A minibinder for ferredoxin:thioredoxin reductase

The surface this binder covers is a helical stretch and several neighboring loops of ferredoxin:thioredoxin reductase from Spirochaetota, possibly a single domain of the protein. It offers a mixture of acidic side chains, hydrophobic patches and exposed backbone. The 76-residue binder meets it mainly through its second and third helices.

Target sequence: MTDRTEEQTNQFIRKVAEKRGWVPNPDAAFVESLAEGLTVNVNRYGYYLCPCRDGEGNRSDDTDIVCPCAYAAQDIREYGQCFCGLFLSPEKGRDNPEVAQIPERRYRQS

Starting binder: QYEEVLDLAVQTISMLHPKYGKALKQHGKQIKTKKAGIRFLRNQKYFLESKESSMSKEAKELFQEFKKKFEELKKQ

Modelled complex:
């Protein structure tokens, strides 16, 4: 078994942000805590399960909450941040990076 | 009782990562079913197990209480 390191997770975070046009949260300690959670999850489940959600622990049930989750783009557009606050819009990252509680989009019926 | 167990998990995590603990508290309060709450708390237990060797004595005591209450919650 080859465990993923936190540095590999940090690289993943940077690559996602770059590809999607987002910025990682500028609070390094907060990003470190989320990266630790992602690393535990990838090593336990085989994928970067969102550390802030109630995933089942199998890929078929968790597909929508594998980081970056299916809801991140709309949450960032609407609130400036994804659910966990790991990724921000460039504007929020620059102007007001404070992570807020945003509604869980996963269970909305629309 | 879910909220009691959530509070124990959040207290323990917050000793390691205060902002992460805050985020988990906020998200954990949005969970509406016992089944989803148990999944959420199980994932926090796994995270804390991975950090147990680095915990202070106080954090380890909270973690043991969290694990005890979590097992009780699962049996209801």
């Amino acid at each position: 078994m080859t465990d993923r390191t936190e540095e590999q997770t940090n690289q993943f975070i940077r690559k996602v942000a770059e590809k999607r046009g987002w910025v990682p949260n500028p609070d390094a300690a907060f990003v470190e805590s989320l990266a630790e959670g992602l690393t535990v999850n990838v090593n336990r489940y085989g994928y970067y399960l969102c550390p802030c959600r109630d995933g089942e622990g199998n890929r078929s049930d968790d597909t929508d909450i594998v980081c970056p989750c299916a809801y991140a783009a709309q949450d960032i557009r609407e609130y400036g941040q994804c659910f966990c606050g790991l990724f921000l819009s460039p504007e929020k990252g620059r102007d007001n990076p404070e992570v807020a509680q945003i509604p869980e989009r996963r269970y909305r019926q629309s | 009782q879910y909220e009691e167990v959530l509070d124990l998990a959040v207290q323990t995590i917050s000793m390691l990562h205060p902002k992460y603990g805050k985020a988990l508290k906020q998200h954990g309060k949005q969970i509406k079913t016992k089944k989803a709450g148990i999944r959420f708390l199980r994932n926090q237990k796994y995270f804390l197990e991975s950090k147990e060797s680095s915990m202070s004595k106080e954090a380890k005591e909270l973690f043991q209480e969290f694990k005890k209450k979590f097992e009780e919650l699962k049996k209801q």

All structures and binding effects here come from computation, with none measured. Each design is compared with the template, the best design so far, which at first is the starting binder. Edited residues belong to the binder, and the residues they touch belong to the target.

1. Binder Lys19, in helix 2, forms a salt bridge with target Asp27 and rests on Phe30. Arg39, in helix 3, pairs with Asp54 and Glu56. Imagine a design that differs only by p.Lys19Leu/p.Arg39Leu. How does its affinity compare? Prediction: it is far lower. No reliable binding arrangement emerges. Leucine cannot pair with acids, a likely cost at either position.

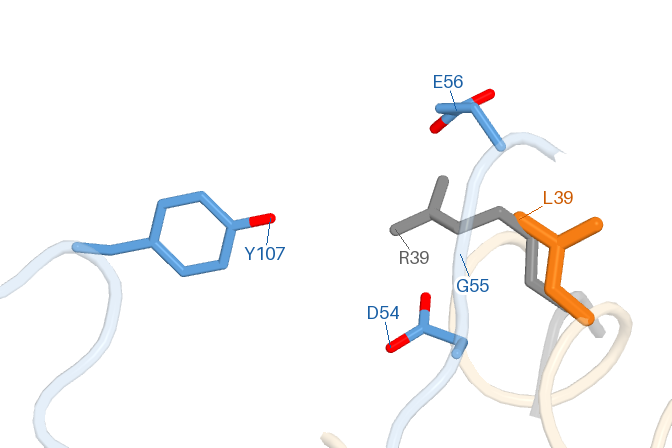
The p.Arg39Leu edit beside target Asp54, Gly55, Glu56 and Tyr107, with the old side chain gray, the new one orange and target residues blue. In every panel, a dashed line is a polar contact in that particular model; the description keeps to bonds found in a majority of the models.

2. His27, in helix 2, lies against target Cys52 and Phe83, while Tyr46, in helix 3, hydrogen-bonds to Arg44 and leans on it and Tyr45. If the binder carries p.His27Tyr/p.Tyr46Glu, does binding strengthen? Prediction: no, it weakens greatly. The model cannot place the binder with confidence. Crowding at 27 or the loss of a ring at 46 could be responsible.

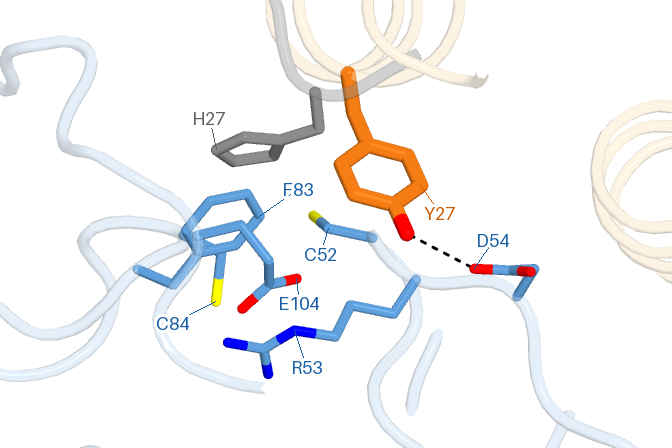
The p.His27Tyr edit near target Cys52, Asp54 and Phe83.

3. Tyr20, in helix 2, sits against target Ser33 and Leu34. How does binding shift, if at all, with p.Tyr20Met? Prediction: it shifts downward. Methionine keeps Ser33 but loses Leu34, suggesting that the broad ring covers this part of the target helix better than a flexible chain.

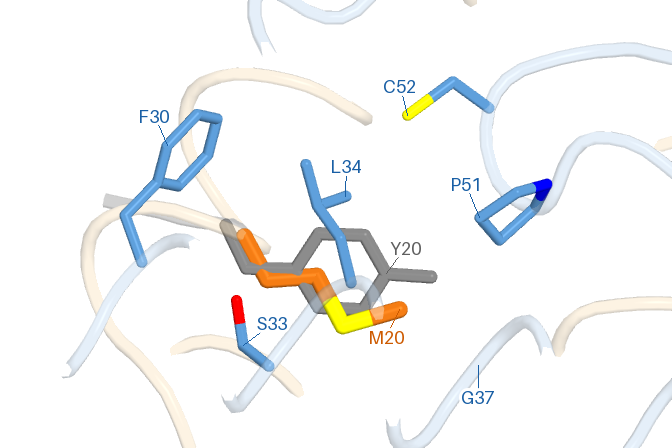
The p.Tyr20Met edit near target Phe30, Ser33 and Leu34.

4. Arg42, in helix 3, hydrogen-bonds to the backbone of target Gly55 and Glu56. How does a design with p.Arg42Glu compare? Prediction: its affinity is lower. Glutamate only grazes Arg44, and binder Arg39 loses its backbone bond to Asp54, despite new contacts from helix 2. This acidic loop probably prefers a positively charged hydrogen-bond donor.

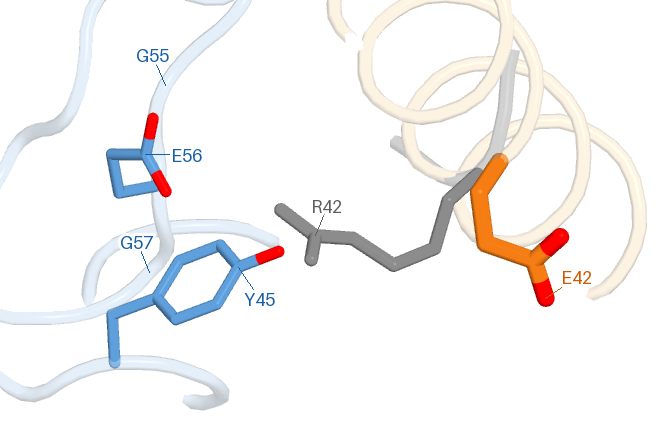
The p.Arg42Glu edit beside target Gly55, Glu56 and Gly57.

5. Gln30, in helix 2, brushes target Phe83, Gln101, Ile102 and Glu104, and Arg42 holds the loop backbone. Does p.Gln30Arg/p.Arg42Leu strengthen binding? Prediction: no, binding is much weaker. The docking is uncertain. Leucine, like glutamate, cannot donate arginine's hydrogen bonds, though the edit at 30 may also contribute.

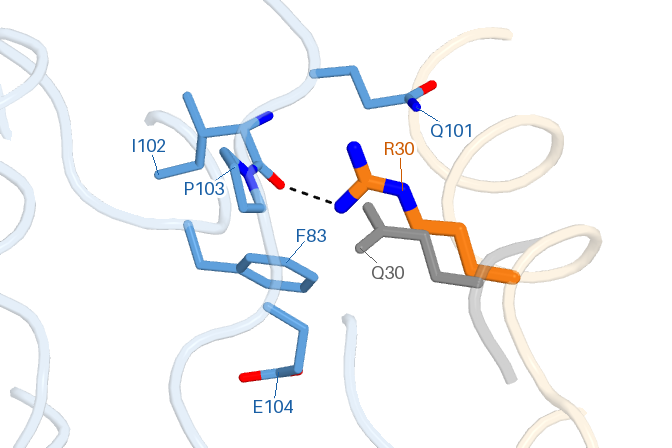
The p.Gln30Arg edit near target Phe83, Gln101 and Glu104.

6. In helix 3, Ala36 rests on target Asp54, and Phe47 covers Glu36 and Gly37. Which way does binding move with p.Ala36Ser/p.Phe47Tyr? Prediction: it moves down. Tyrosine keeps the packing and adds a hydrogen bond to Glu36, while serine scarcely reaches Asp54. The new bond may not repay the cost of taking these hydroxyls out of water.

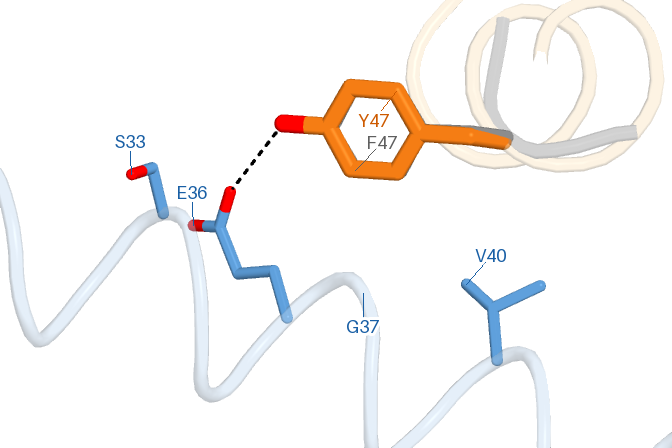
The p.Phe47Tyr edit beside target Glu36 and Gly37.

7. His27 touches target Cys52 and Phe83, and Lys51, in helix 3, forms salt bridges with Glu6 and Glu36. Picture the template with p.His27Lys/p.Lys51Phe. What becomes of its affinity? Prediction: it falls steeply. No dependable complex appears. A charge against a hydrophobic patch and a nonpolar ring among acids are both plausible mismatches.

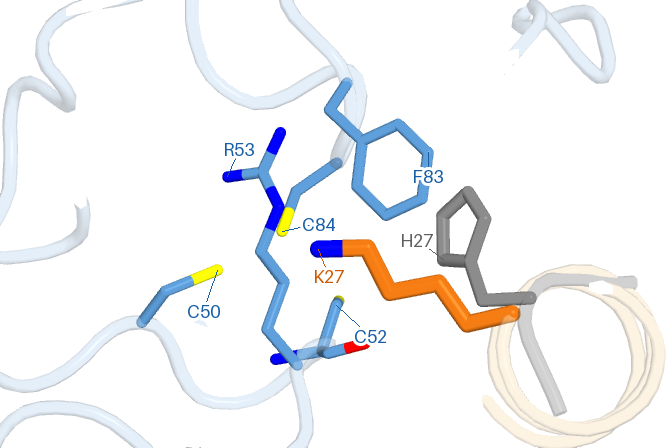
The p.His27Lys edit, laid onto the earlier design's pose, near target Cys52 and Phe83.

8. Gln30 lightly touches the target around Gln101, and Tyr46 bonds to Arg44. With p.Gln30Glu/p.Tyr46Phe, is binding stronger? Prediction: no, it is far weaker. The binder's position is unresolved. The missing hydroxyl may matter, as may a new negative charge near target Glu104, and this design cannot separate them.

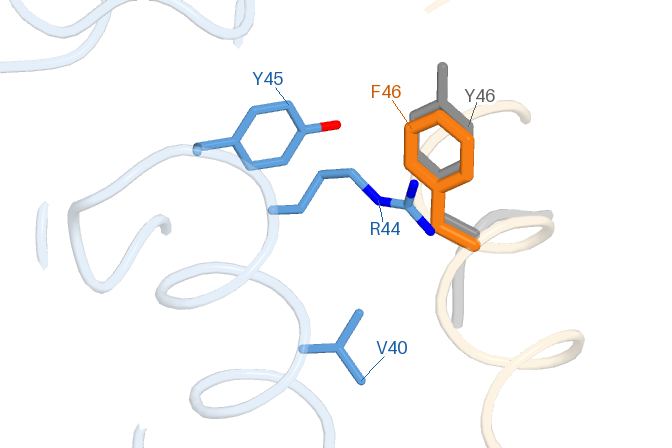
The p.Tyr46Phe edit beside target Val40, Arg44 and Tyr45.

9. Ala23, in helix 2, hardly reaches target Phe30, and Ser54, in helix 3, has no lasting partner. How does binding shift with p.Ala23Tyr/p.Ser54Lys? Prediction: it shifts upward. Tyr23 nestles against Phe30, Cys84, Val99 and Ala100, and hydrogen-bonds to Gln81 and the Phe83 backbone. Lys54 makes no steady contact, so filling the space at 23 is the likelier explanation, although neither edit is tested alone. This design becomes the template.

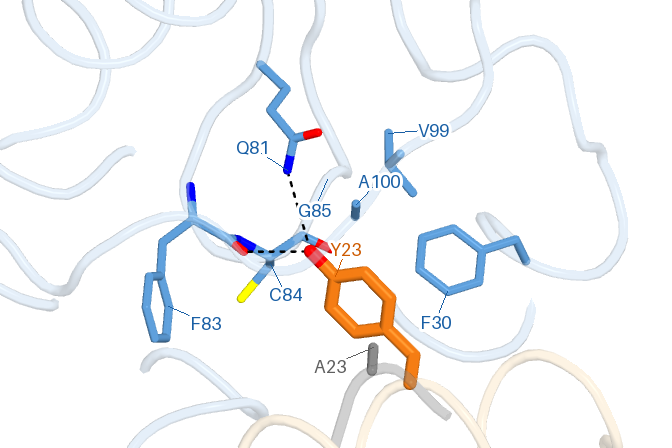
The p.Ala23Tyr edit among target Phe30, Gln81, Phe83, Cys84, Val99 and Ala100.

10. Lys51 still pairs with target Glu6 and Glu36. Suppose the only edit is p.Lys51Gln. How does affinity compare? Prediction: it is far higher. Gln51 hydrogen-bonds to Glu36, and binder Lys54 now forms the salt bridge with that acid, while a few contacts elsewhere lapse. Perhaps two neighboring lysines compete where a lysine and an amide can share a partner, though the contacts do not fully explain so large a gain. The edit joins the template.

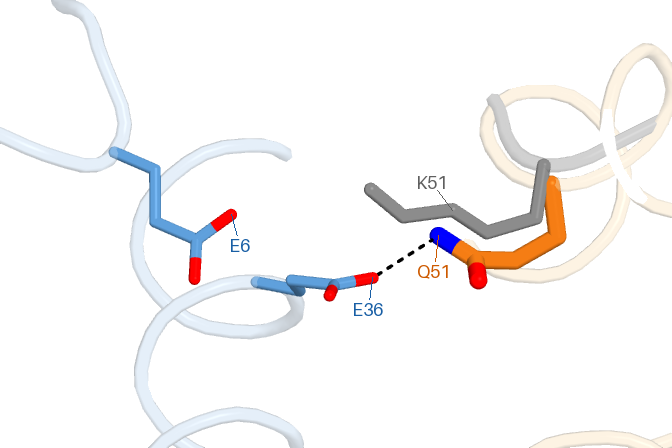
The p.Lys51Gln edit beside target Glu6 and Glu36.

11. Tyr20 now covers target Phe30, Ser33 and Leu34, while Gln30 skims Gln101. Would p.Tyr20Ser/p.Gln30His tighten binding? Prediction: no, it would loosen it greatly. No convincing fit is found. Serine probably leaves a gap, in keeping with the methionine result, but His30 may share the blame.

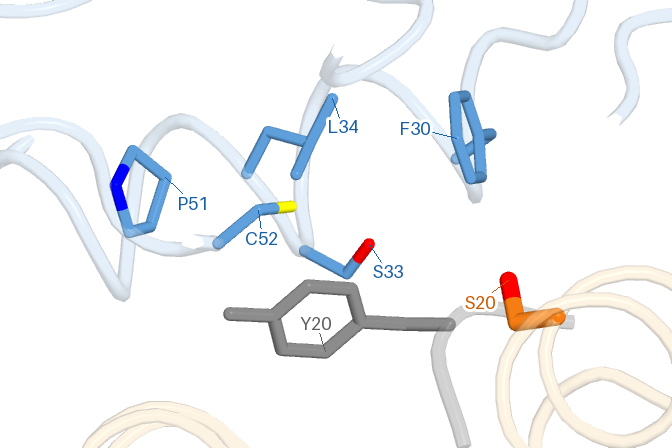
The p.Tyr20Ser edit near target Phe30, Ser33 and Leu34.

12. Glu49, in helix 3, forms a salt bridge with target Arg44. Does binding shift with p.Glu49Met? Prediction: it stays about where it is. Methionine makes only glancing contact with Arg44. The bridge probably contributes little, as is common for charges exposed to water. The template keeps Glu49.

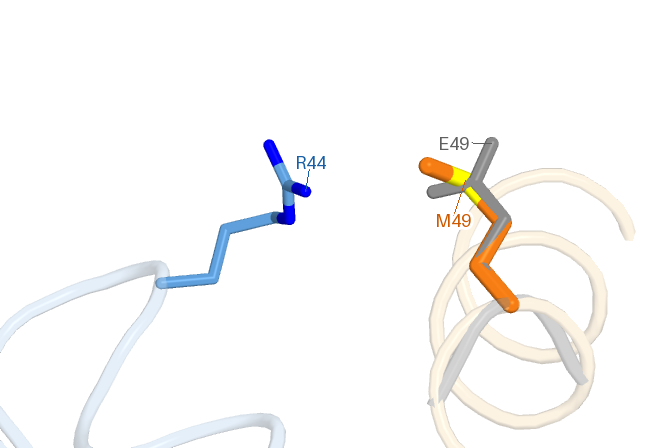
The p.Glu49Met edit beside target Arg44.

13. Phe40, in helix 3, lies across target Arg53 and Asp54. Imagine p.Phe40Leu alone. How does it compare with the template? Prediction: affinity is much lower. Leucine retains Asp54 but loses Arg53, and binder Tyr20 slips off Phe30. The loop seems to need a broad, flat ring, for which hydrophobicity alone is no substitute.

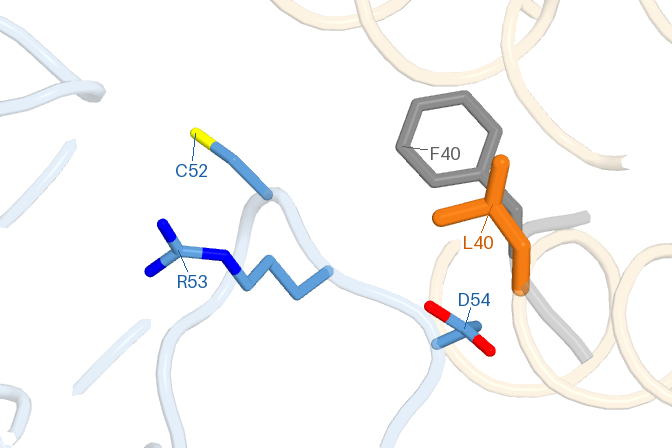
The p.Phe40Leu edit beside target Cys52, Arg53 and Asp54.

14. Ala36 now just brushes target Asp54, and Gln51 hydrogen-bonds to Glu36. If the binder carries p.Ala36Lys/p.Gln51His, does it bind more strongly? Prediction: no, much more weakly. Lys36 presses against Asp54 and Tyr107, and His51 both bonds to Glu36 and rests on it. These added contacts do not explain the decline, and either edit could cause it.

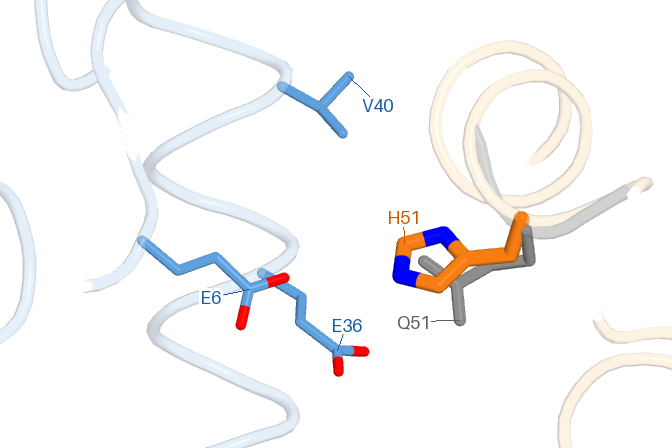
The p.Gln51His edit near target Glu6, Glu36 and Val40.

15. Lys19 pairs with target Asp27 and leans on Phe30. What shift, if any, comes with p.Lys19Arg? Prediction: essentially none. Arginine keeps the salt bridge but gives up Phe30, while binder Gln44 bonds to the Pro51 backbone. Either positive side chain appears to serve, and the template keeps lysine.

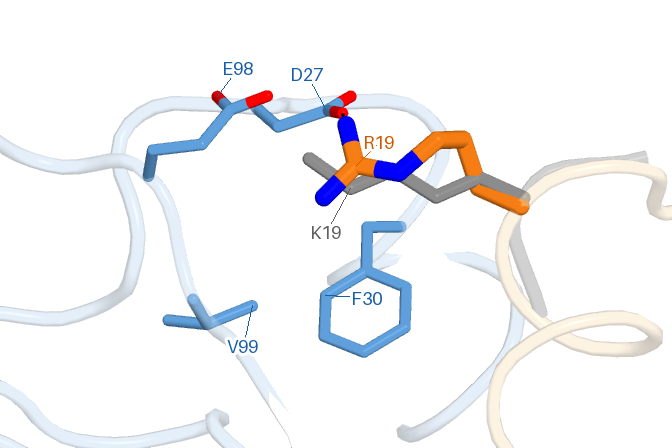
The p.Lys19Arg edit near target Asp27 and Phe30.

16. Leu24, in helix 2, sits on target Cys52, and Phe47 covers Glu36 and Gly37. Where does p.Leu24Ile/p.Phe47Tyr leave affinity? Prediction: far below the template's. Isoleucine leaves Cys52 and only grazes Pro51. Tyr47 bonds to Glu36 but loses Gly37, and binder Gln51 loses its own bond to Glu36. Isoleucine's branching may fit poorly, or the hydroxyl may displace a useful partner.

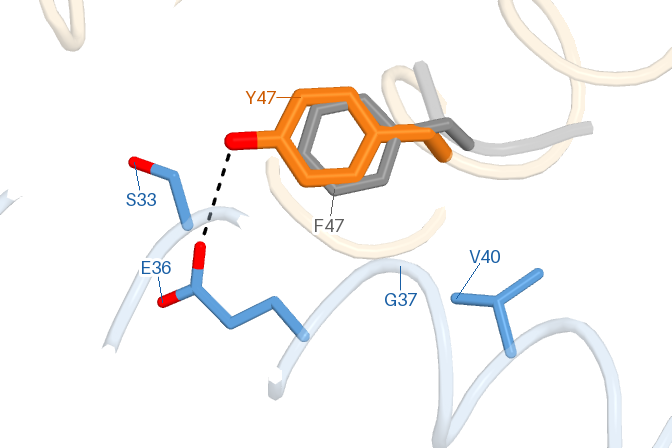
The p.Phe47Tyr edit near target Ser33, Glu36 and Gly37.

17. His27 rests on target Phe83, and Asn43, in helix 3, hydrogen-bonds to Tyr45. Does p.His27Met/p.Asn43Tyr make binding stronger? Prediction: no, it makes it far weaker. The model settles on no trustworthy arrangement. A bulky ring may not fit where the small amide sits, though the methionine's part is unknown.

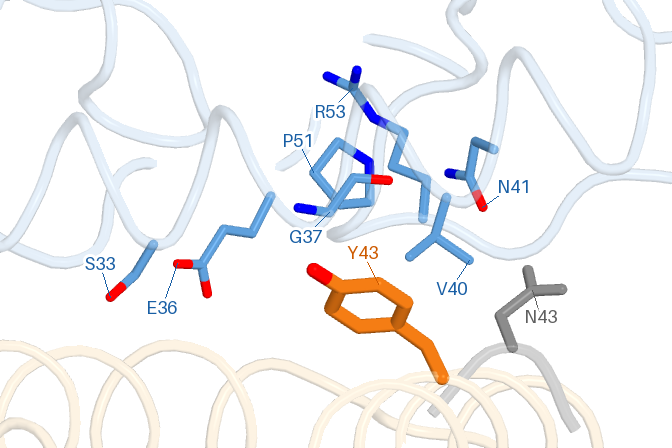
The p.Asn43Tyr edit near target Gly37, Val40, Asn41 and Arg53.

18. His17, in a binder loop, touches and hydrogen-bonds to target Ser33, while Phe40 covers Arg53 and Asp54. How does binding move with p.His17Arg/p.Phe40Gln? Prediction: sharply downward. The complex is too uncertain to read contacts from. Losing the ring at 40 could suffice, given the leucine result, so little can be said about Arg17.

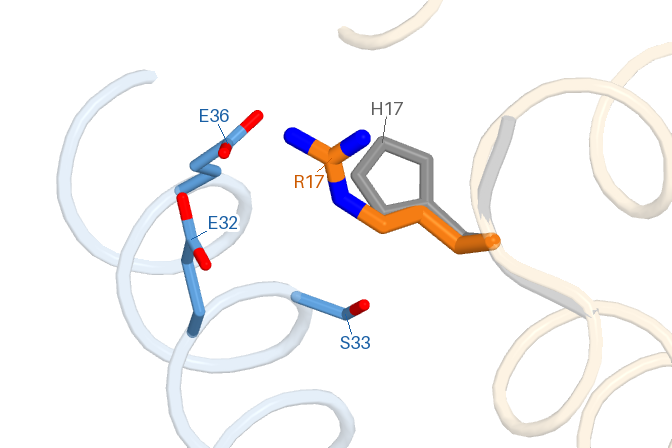
The p.His17Arg edit, laid onto the earlier design's pose, near target Glu32, Ser33 and Glu36.

19. Tyr23 lies among target Phe30, Cys84, Val99 and Ala100 and bonds to the Phe83 backbone, while His27 rests on Phe83. Imagine p.Tyr23Leu/p.His27Asn. How does affinity compare? Prediction: it is higher. Leu23 packs against Phe30, Cys52 and Cys84. Asn27 keeps Phe83 and gains a hydrogen bond to the Cys52 backbone, although binder Tyr20 loses Phe30. The smaller pair may sit more snugly against Cys52, and the credit belongs to the two together. Both edits enter the template.

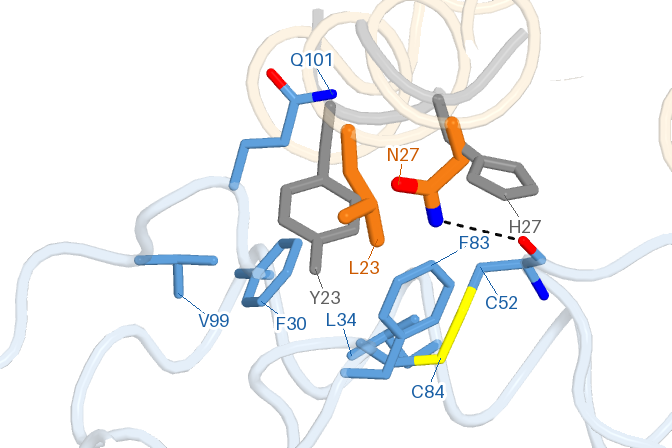
The p.Tyr23Leu/p.His27Asn edits among target Phe30, Cys52, Phe83 and Cys84.

That design is the best overall. It differs from the start by p.Ala23Leu/p.His27Asn/p.Lys51Gln/p.Ser54Lys and is predicted to bind far more strongly, with a confidently modelled interface.

Final binder: QYEEVLDLAVQTISMLHPKYGKLLKQNGKQIKTKKAGIRFLRNQKYFLESQESKMSKEAKELFQEFKKKFEELKKQ

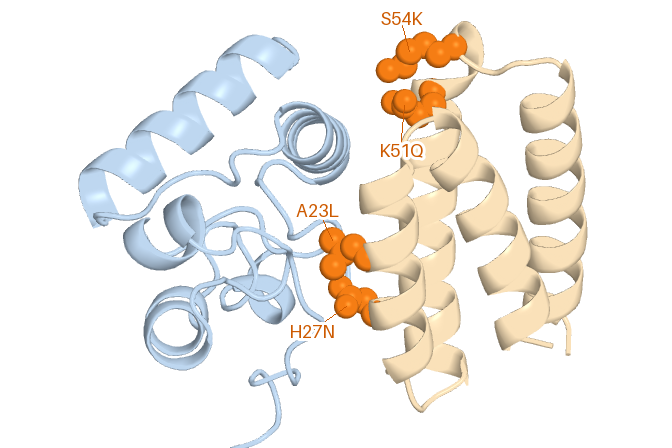
The final complex, with the target pale blue, the binder pale orange and the side chains that differ from the start as orange spheres.

What does this target want from a binder? The predictions favor aromatic rings at binder positions 20 and 40, covering target Ser33 and Leu34 on one side and Arg53 and Asp54 on the other. They favor arginine at 42 for the backbone of the acidic loop, and a neutral amide at 51 beside lysine at 54, both serving target Glu36. Leucine at 23 together with asparagine at 27 suits the patch formed by target Phe30, Cys52, Phe83 and Cys84. Position 19 accepts lysine or arginine opposite target Asp27, and 49 tolerates losing its charge.

The best design also retains binder His17, Leu24, Gln30, Ala36, Arg39, Asn43, Tyr46 and Phe47, though the case for each rests on paired edits. The predictions argue against removing the rings at 20 and 40 or putting an acid at 42. More tentatively, they disfavor trading loop-facing arginines for leucine, adding a hydroxyl at 47, and placing a long or bulky side chain at 27.